Substitutions in a nanobody directed at a DUF433 protein

The starting design is a 124-residue nanobody that meets its target, a DUF433 domain-containing protein from Solibacteraceae, mainly through CDR3. All structures and binding outcomes here are in silico predictions, not measurements. Numbering is sequential along each chain.

Target: MSAEKRARLNEIVSADPQLMHGTPCFRGTRVPVHLLLDDLKSGATINEFLAGCPSVPRSFVEAYLELAQDLVAECVVS

Starting nanobody: QVQLQESGGGLVQTGGSLRLSCKASGRTSSIKTVAWSRQAPGKQREFVASIILSDGSTYYSGSVKGRFTVSRDNAKETVYLQMNDLKPEDSAVYYCAADLEPLPTEEIIGFVYWGRGTQVTVSS

Here is the predicted structure of the unmutated complex.
Amino acid sequence: MSAEKRARLNEIVSADPQLMHGTPCFRGTRVPVHLLLDDLKSGATINEFLAGCPSVPRSFVEAYLELAQDLVAECVVS
Amino acid sequence: QVQLQESGGGLVQTGGSLRLSCKASGRTSSIKTVAWSRQAPGKQREFVASIILSDGSTYYSGSVKGRFTVSRDNAKETVYLQMNDLKPEDSAVYYCAADLEPLPTEEIIGFVYWGRGTQVTVSS
């Protein structure tokens, strides 16, 4: 993973041992990042996720999904 | 994957009572704490009451203590707020919030899930 992609990830996700037992959360929130994907897999929209978890900025959700796409492409192409 | 829906709000006279419900749907087994908050126009959102679902421990703000009771119905995954002796200053939009940890706290900012709110209006 490139240093640039690591920097992008660190801006939107944190893992603090004293927060949700170290579960990766959207930075500055108590919302585990896997809840976004769980919602999407259940058929919820991004708007519905953000309405239910309002502490998460929309830009963080969009950046997370873009980064996930870029990382998958990197692994497959290399 | 969890959605919270408040109901039971409305118009009531001073001294009256209302019972609010917060029904959780979806993957509700992960919810450990449910809290009520409220927000009046032009004011900051404030903590009202909370309950830890595992042991039933409850917490109240000083402004509602003795008048409001939070409870749960484990079979239906519903949490209630019984509001007695209502006053005009209790008028607000009441929000249900839920967290994934047992939080014995008045600090609800940052709770994971939030409902859309239900209006309570207390007339004099």

The binder's D99 and E101 form salt bridges with target R30, a loop arginine that also lies against binder D99, L103 and V112. Binder L100 covers target M20 and P32, E101 also touches M20, and V112 reaches V31. Further along, binder Y113 rests on target C53, while framework W114 leans on P54 and hydrogen-bonds to G52, backbone to backbone. Framework Q1 makes a backbone hydrogen bond to target D39.

Each round places substitutions in the binder and compares the result with the reference, the best design so far.

Problem 1. What does K32A+E101R, in CDR1 and CDR3, do to the starting design?

Solution. It is predicted to destabilize the complex severely, and no reliable binding pose emerges. K32 has no steady target contact to lose, whereas E101 pairs with target R30. Putting one arginine opposite another probably turns attraction into repulsion, though the two substitutions are not tested separately.

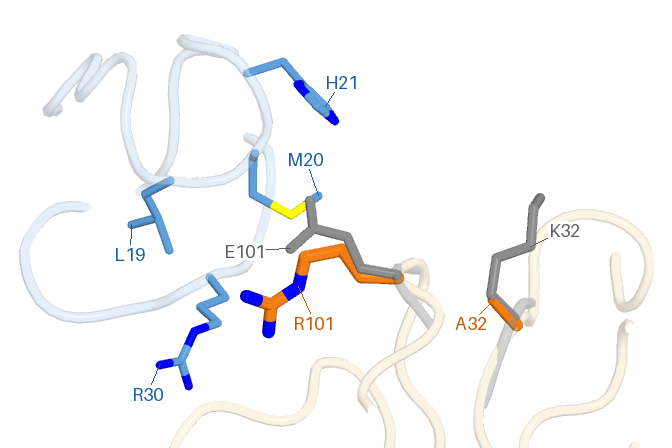
E101R+K32A near target M20, H21 and R30, with old side chains gray, new ones orange and target residues blue. The close-ups each come from a single predicted structure, whose polar contacts are dashed; the discussion ignores those that don't recur across predictions.

Problem 2. How does S57T+P104Y, in CDR2 and CDR3, compare?

Solution. The pair is predicted to stabilize the complex and becomes the reference. Neither position touches the target steadily before or after, so contacts do not explain the gain. Replacing proline could let CDR3 settle differently, but that is conjecture.

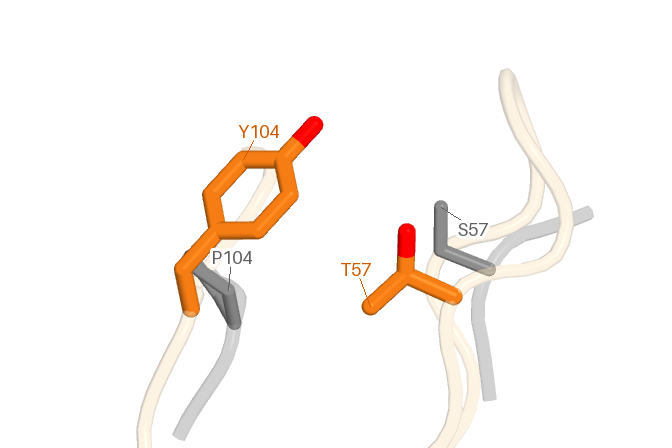
S57T+P104Y, with no target residue near enough to draw.

Problem 3. What follows from D99S+Y113W, both in CDR3?

Solution. Strong destabilization is predicted, with no dependable placement of the binder. Serine lacks the charge that pairs D99 with target R30, and tryptophan enlarges the ring resting on target C53. Either could contribute.

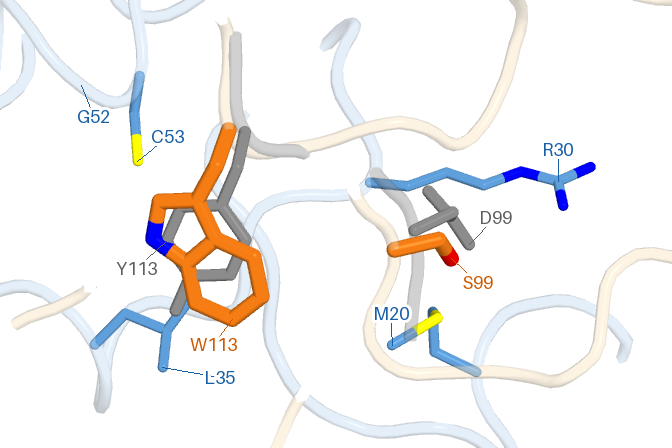
Y113W+D99S beside target M20, R30, G52 and C53.

Problem 4. How does the CDR3 pair L100D+G110A fare?

Solution. It is predicted to destabilize the complex greatly, leaving the pose uncertain. L100 covers the nonpolar M20 and P32 of the target, where an aspartate would likely shed water without finding a partner. Alanine also restricts the backbone at G110, which only grazes target R30.

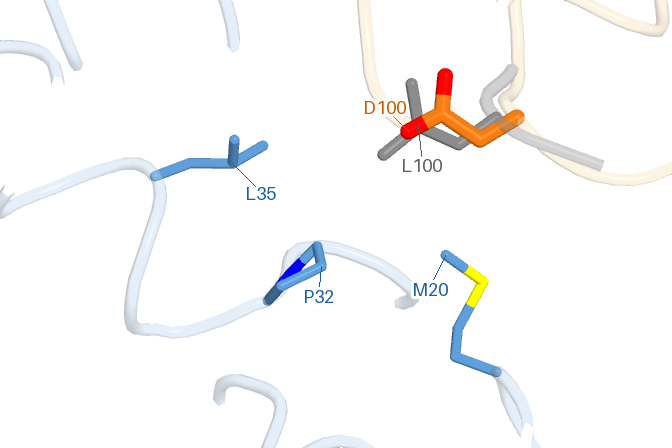
L100D with target M20, P32 and L35.

Problem 5. What happens when CDR3 takes E101I+V112L?

Solution. The prediction is a far less stable complex without a well-defined pose. Isoleucine might still suit target M20, but it cannot replace the salt bridge from E101 to R30. Leucine meanwhile adds bulk where V112 already meets that arginine.

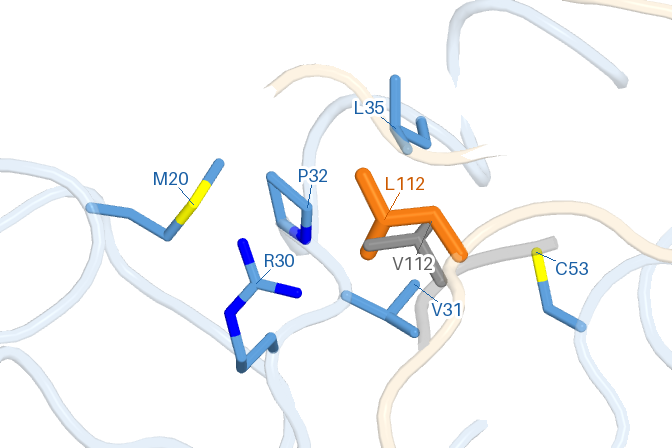
V112L among target R30, V31, P32 and L35.

Problem 6. And G110P+V112F, in the same loop?

Solution. Together they are predicted to destabilize the complex sharply, and no trustworthy pose is found. Both positions lie by target R30. Proline stiffens the backbone and removes its amide hydrogen, while phenylalanine may need more room than the valine site offers.

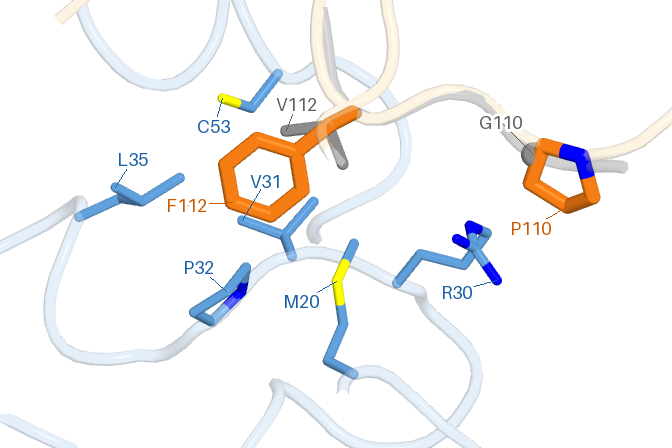
V112F+G110P overlaid on the reference pose, near target R30, V31 and P32.

Problem 7. Where does L100V+Y113W leave the CDR3 interface?

Solution. The complex is predicted to be destabilized, though less severely. The shorter V100 keeps target M20 but loses P32, and W113 lies against target L35 in place of C53. Because a pose survives with W113 here, D99S becomes the likelier cause of its loss in round 3.

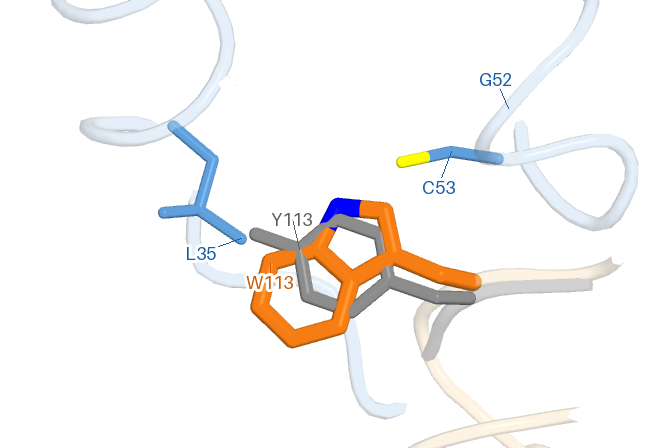
Y113W beside target L35, G52 and C53.

Problem 8. What is the effect of D99W+Y113F in CDR3?

Solution. A large destabilization is predicted, and the binder finds no convincing position. Phenylalanine keeps the ring that meets target C53 and drops only the hydroxyl. Tryptophan is the more drastic change, putting a bulky neutral group where D99 pairs with target R30.

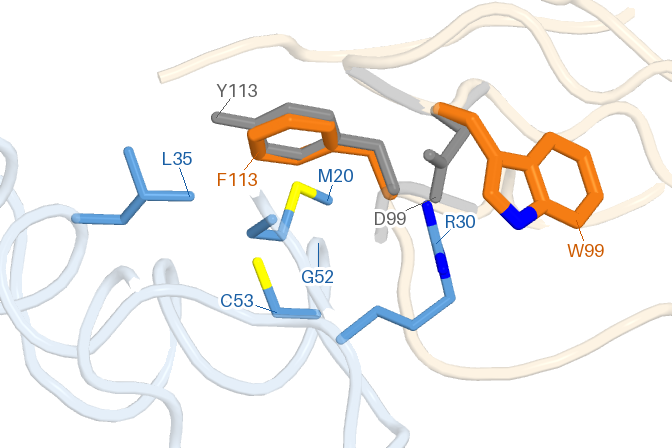
Y113F+D99W overlaid on the reference pose, near target R30, G52 and C53.

Problem 9. What does I109D do on its own in CDR3?

Solution. This substitution is predicted to stabilize the complex and joins S57T+P104Y in the reference. I109 merely brushes target R30, and D109 makes no steady contact at this stage, so no direct interaction accounts for the gain. Aspartate may be more comfortable in water, or add distant attraction to the arginine.

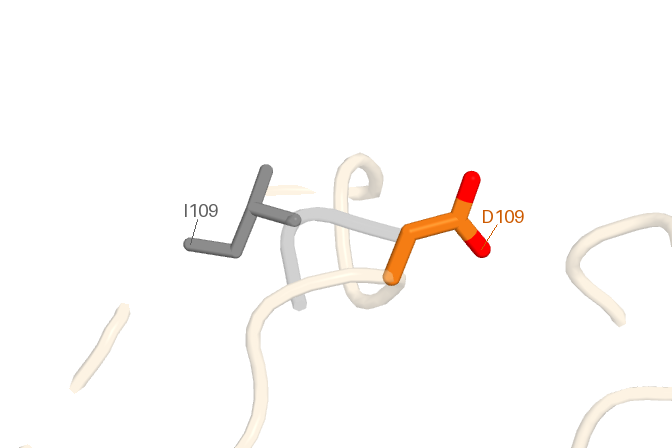
I109D, the old binder overlaid on the new pose, with no target residue in drawing range.

Problem 10. How does D99E+Y113T in CDR3 compare with this reference?

Solution. It is predicted to destabilize the complex heavily, with no reliable pose. Glutamate keeps the charge facing target R30 but carries it one methylene further out. Threonine removes the ring that now touches both L35 and C53 of the target.

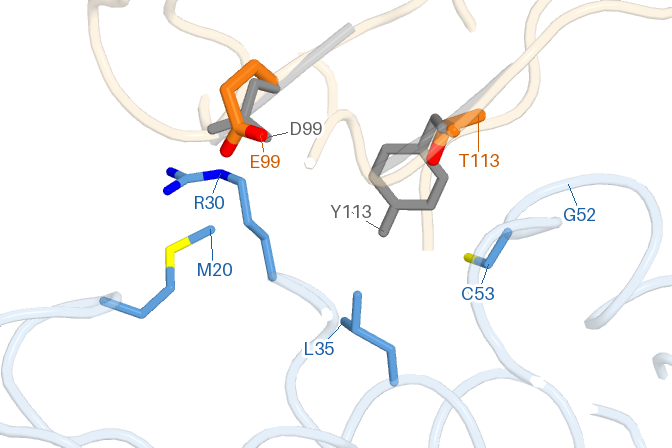
D99E+Y113T overlaid on the reference pose, near target R30, L35 and C53.

Problem 11. What about the CDR3 combination D99E+G110P?

Solution. Again the predicted destabilization is large and the pose unresolved. Matching the charge of D99 may not suffice if its salt bridge to target R30 needs a particular reach. However, proline at 110, beside the same arginine, could be responsible instead.

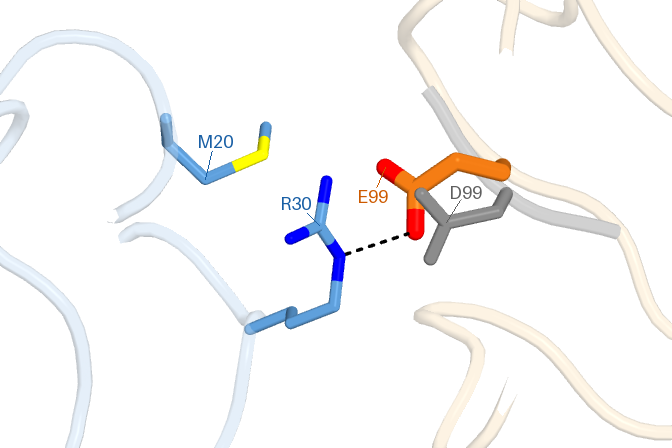
D99E with target M20 and R30.

Problem 12. What comes of R27K+F111W, in CDR1 and CDR3?

Solution. Stabilization of the complex is predicted, and both substitutions enter the reference. Binder R27 has a salt bridge to target D38 in the previous reference; K27 makes no steady contact, and Q1 loses its hydrogen bond to target D39. In exchange, W111 makes a backbone hydrogen bond to target S55, where F111 has no lasting contact. Binder G110 gains a backbone-to-backbone hydrogen bond with target R30, and V112 regains contact with V31. Closer seating of CDR3 seems to outweigh the losses, although neither substitution is tested alone here.

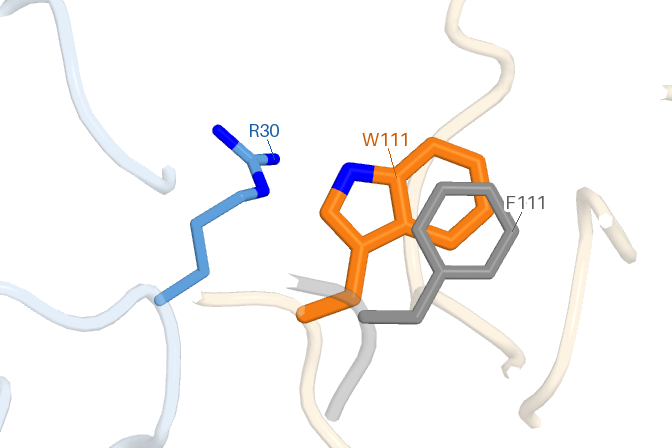
F111W with target R30.

Problem 13. How does CDR3 respond to G110S+Y113I?

Solution. The pair is predicted to destabilize the complex greatly. S110 loses the backbone bond to target R30, and I113 only skims G52 and C53. Binder D99 and L103 also lose their close packing with R30, and W111 its bond to S55. The loop appears to loosen broadly, perhaps because it needs glycine's conformational freedom, the ring at 113, or both.

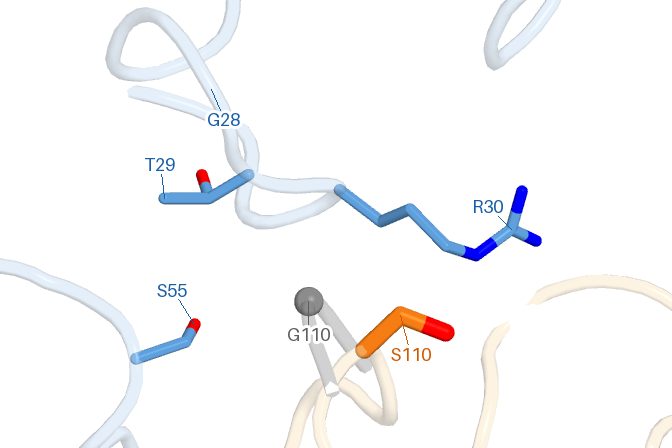
G110S near target G28, T29, R30 and S55.

Problem 14. What results from D99H+L100I, neighbours in CDR3?

Solution. A much less stable complex is predicted, with no credible pose. Histidine gives up the negative charge that engages target R30. Isoleucine stays hydrophobic but branches nearer the backbone, which may fit target M20 and P32 less well.

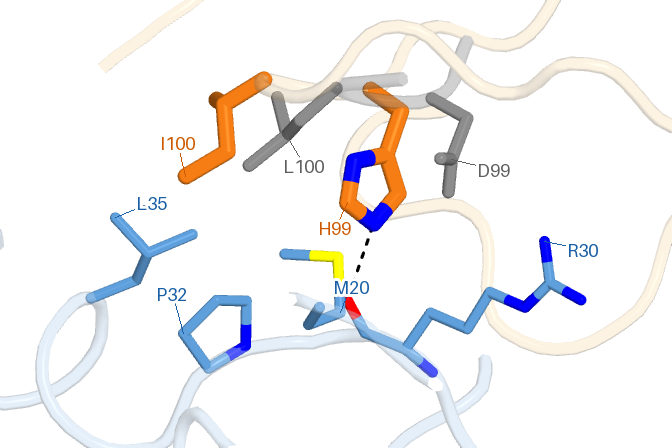
D99H+L100I among target M20, R30, P32 and L35.

Problem 15. What does D99W do alone?

Solution. By itself it is predicted to destabilize the complex drastically, and the pose becomes uncertain. This change could therefore account for round 8 without Y113F. Every variant replacing D99 fares badly, which suggests that target R30 favors a partner both short and acidic.

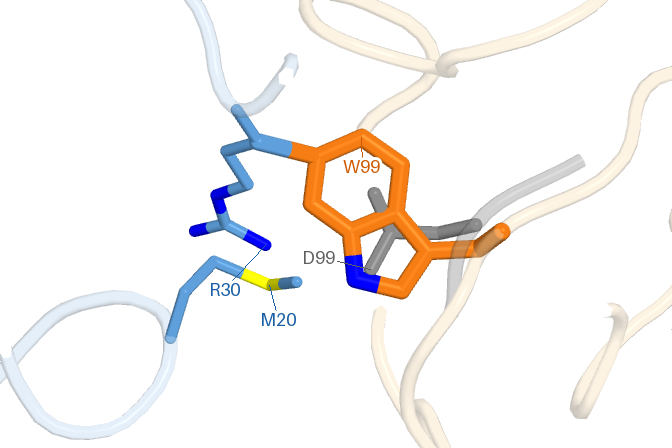
D99W beside target M20 and R30.

Problem 16. How does W111Y, one CDR3 aromatic for another, compare?

Solution. Tyrosine is predicted to destabilize the complex strongly. The hydrogen bond to target S55 fades to a glancing contact, and binder G110 loses its bond to target R30. Since these bonds involve backbone and are also absent with F111, the larger indole probably helps position the loop.

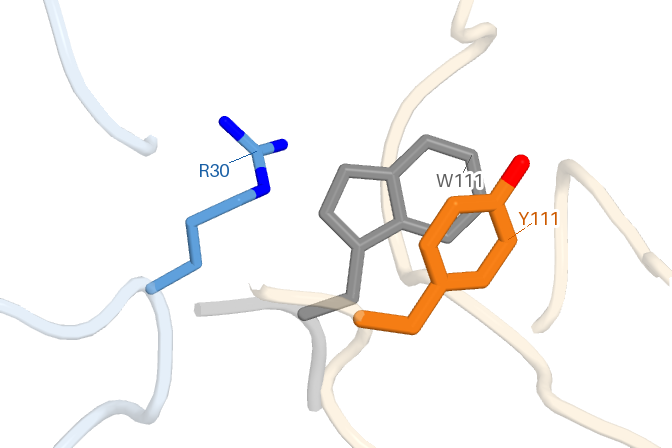
W111Y with target R30.

Problem 17. What does V112Y do in CDR3?

Solution. The predicted result is severe destabilization, without a settled pose. Valine nestles against target R30 and V31, and tyrosine probably overfills that space. The leucine and phenylalanine variants fit this reading, although each carries a second substitution.

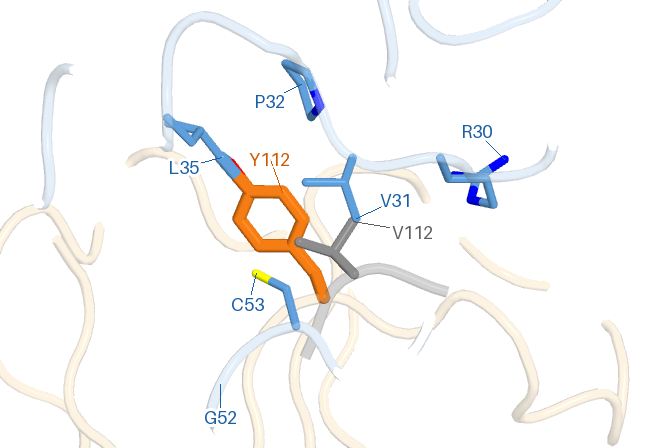
V112Y among target R30, V31, P32, L35 and C53.

Problem 18. What is the consequence of L103Q in CDR3?

Solution. It is predicted to destabilize the complex by a wide margin. Leucine lies snugly against target R30, whereas glutamine scarcely reaches it. Arginine has a hydrocarbon stem and a flat guanidinium face, and a nonpolar neighbour likely covers these better than an amide does.

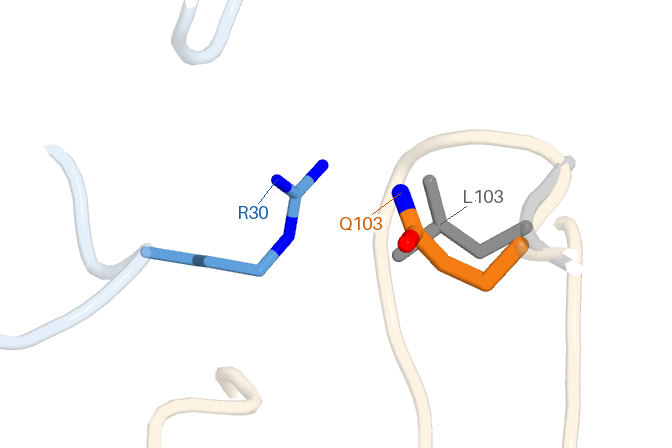
L103Q with target R30.

The best design overall is the reference from round 12, carrying R27K+S57T+P104Y+I109D+F111W. It is predicted to form a far more stable complex than the start, with a confidently modelled interface. In its final model, binder E101 also hydrogen-bonds to target H21, D109 makes a backbone hydrogen bond to S55, and Q1 rests against D39.

Final nanobody: QVQLQESGGGLVQTGGSLRLSCKASGKTSSIKTVAWSRQAPGKQREFVASIILSDGTTYYSGSVKGRFTVSRDNAKETVYLQMNDLKPEDSAVYYCAADLEPLYTEEIDGWVYWGRGTQVTVSS

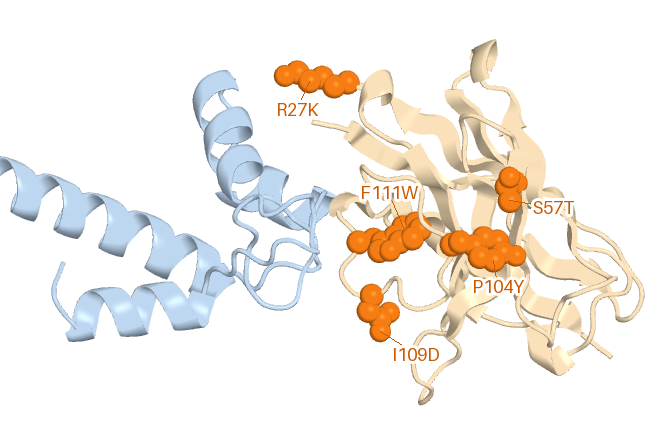
The final complex, with the target pale blue, the binder pale orange and side chains differing from the start as orange spheres.

For this target, the predictions favor a CDR3 that surrounds R30 with acids, nonpolar side chains and a backbone hydrogen bond. In the binder, that means aspartate at 99 and glutamate at 101 for salt bridges, leucine at 103, compact valine at 112, and glycine at 110. They also favor leucine at 100 over target M20 and P32, tryptophan at 111 to seat the loop by S55, and Y113 and W114 along target G52, C53 and P54. Support is firmest at 99, 103, 111 and 112, where single substitutions are tested.

The predictions argue against removing either acid, making 100 or 103 polar, enlarging 110 or 112, and shrinking 111 or 113. The modelled gains all come from changing positions with little or no hold on the target at the start, while leaving the core side chains in place.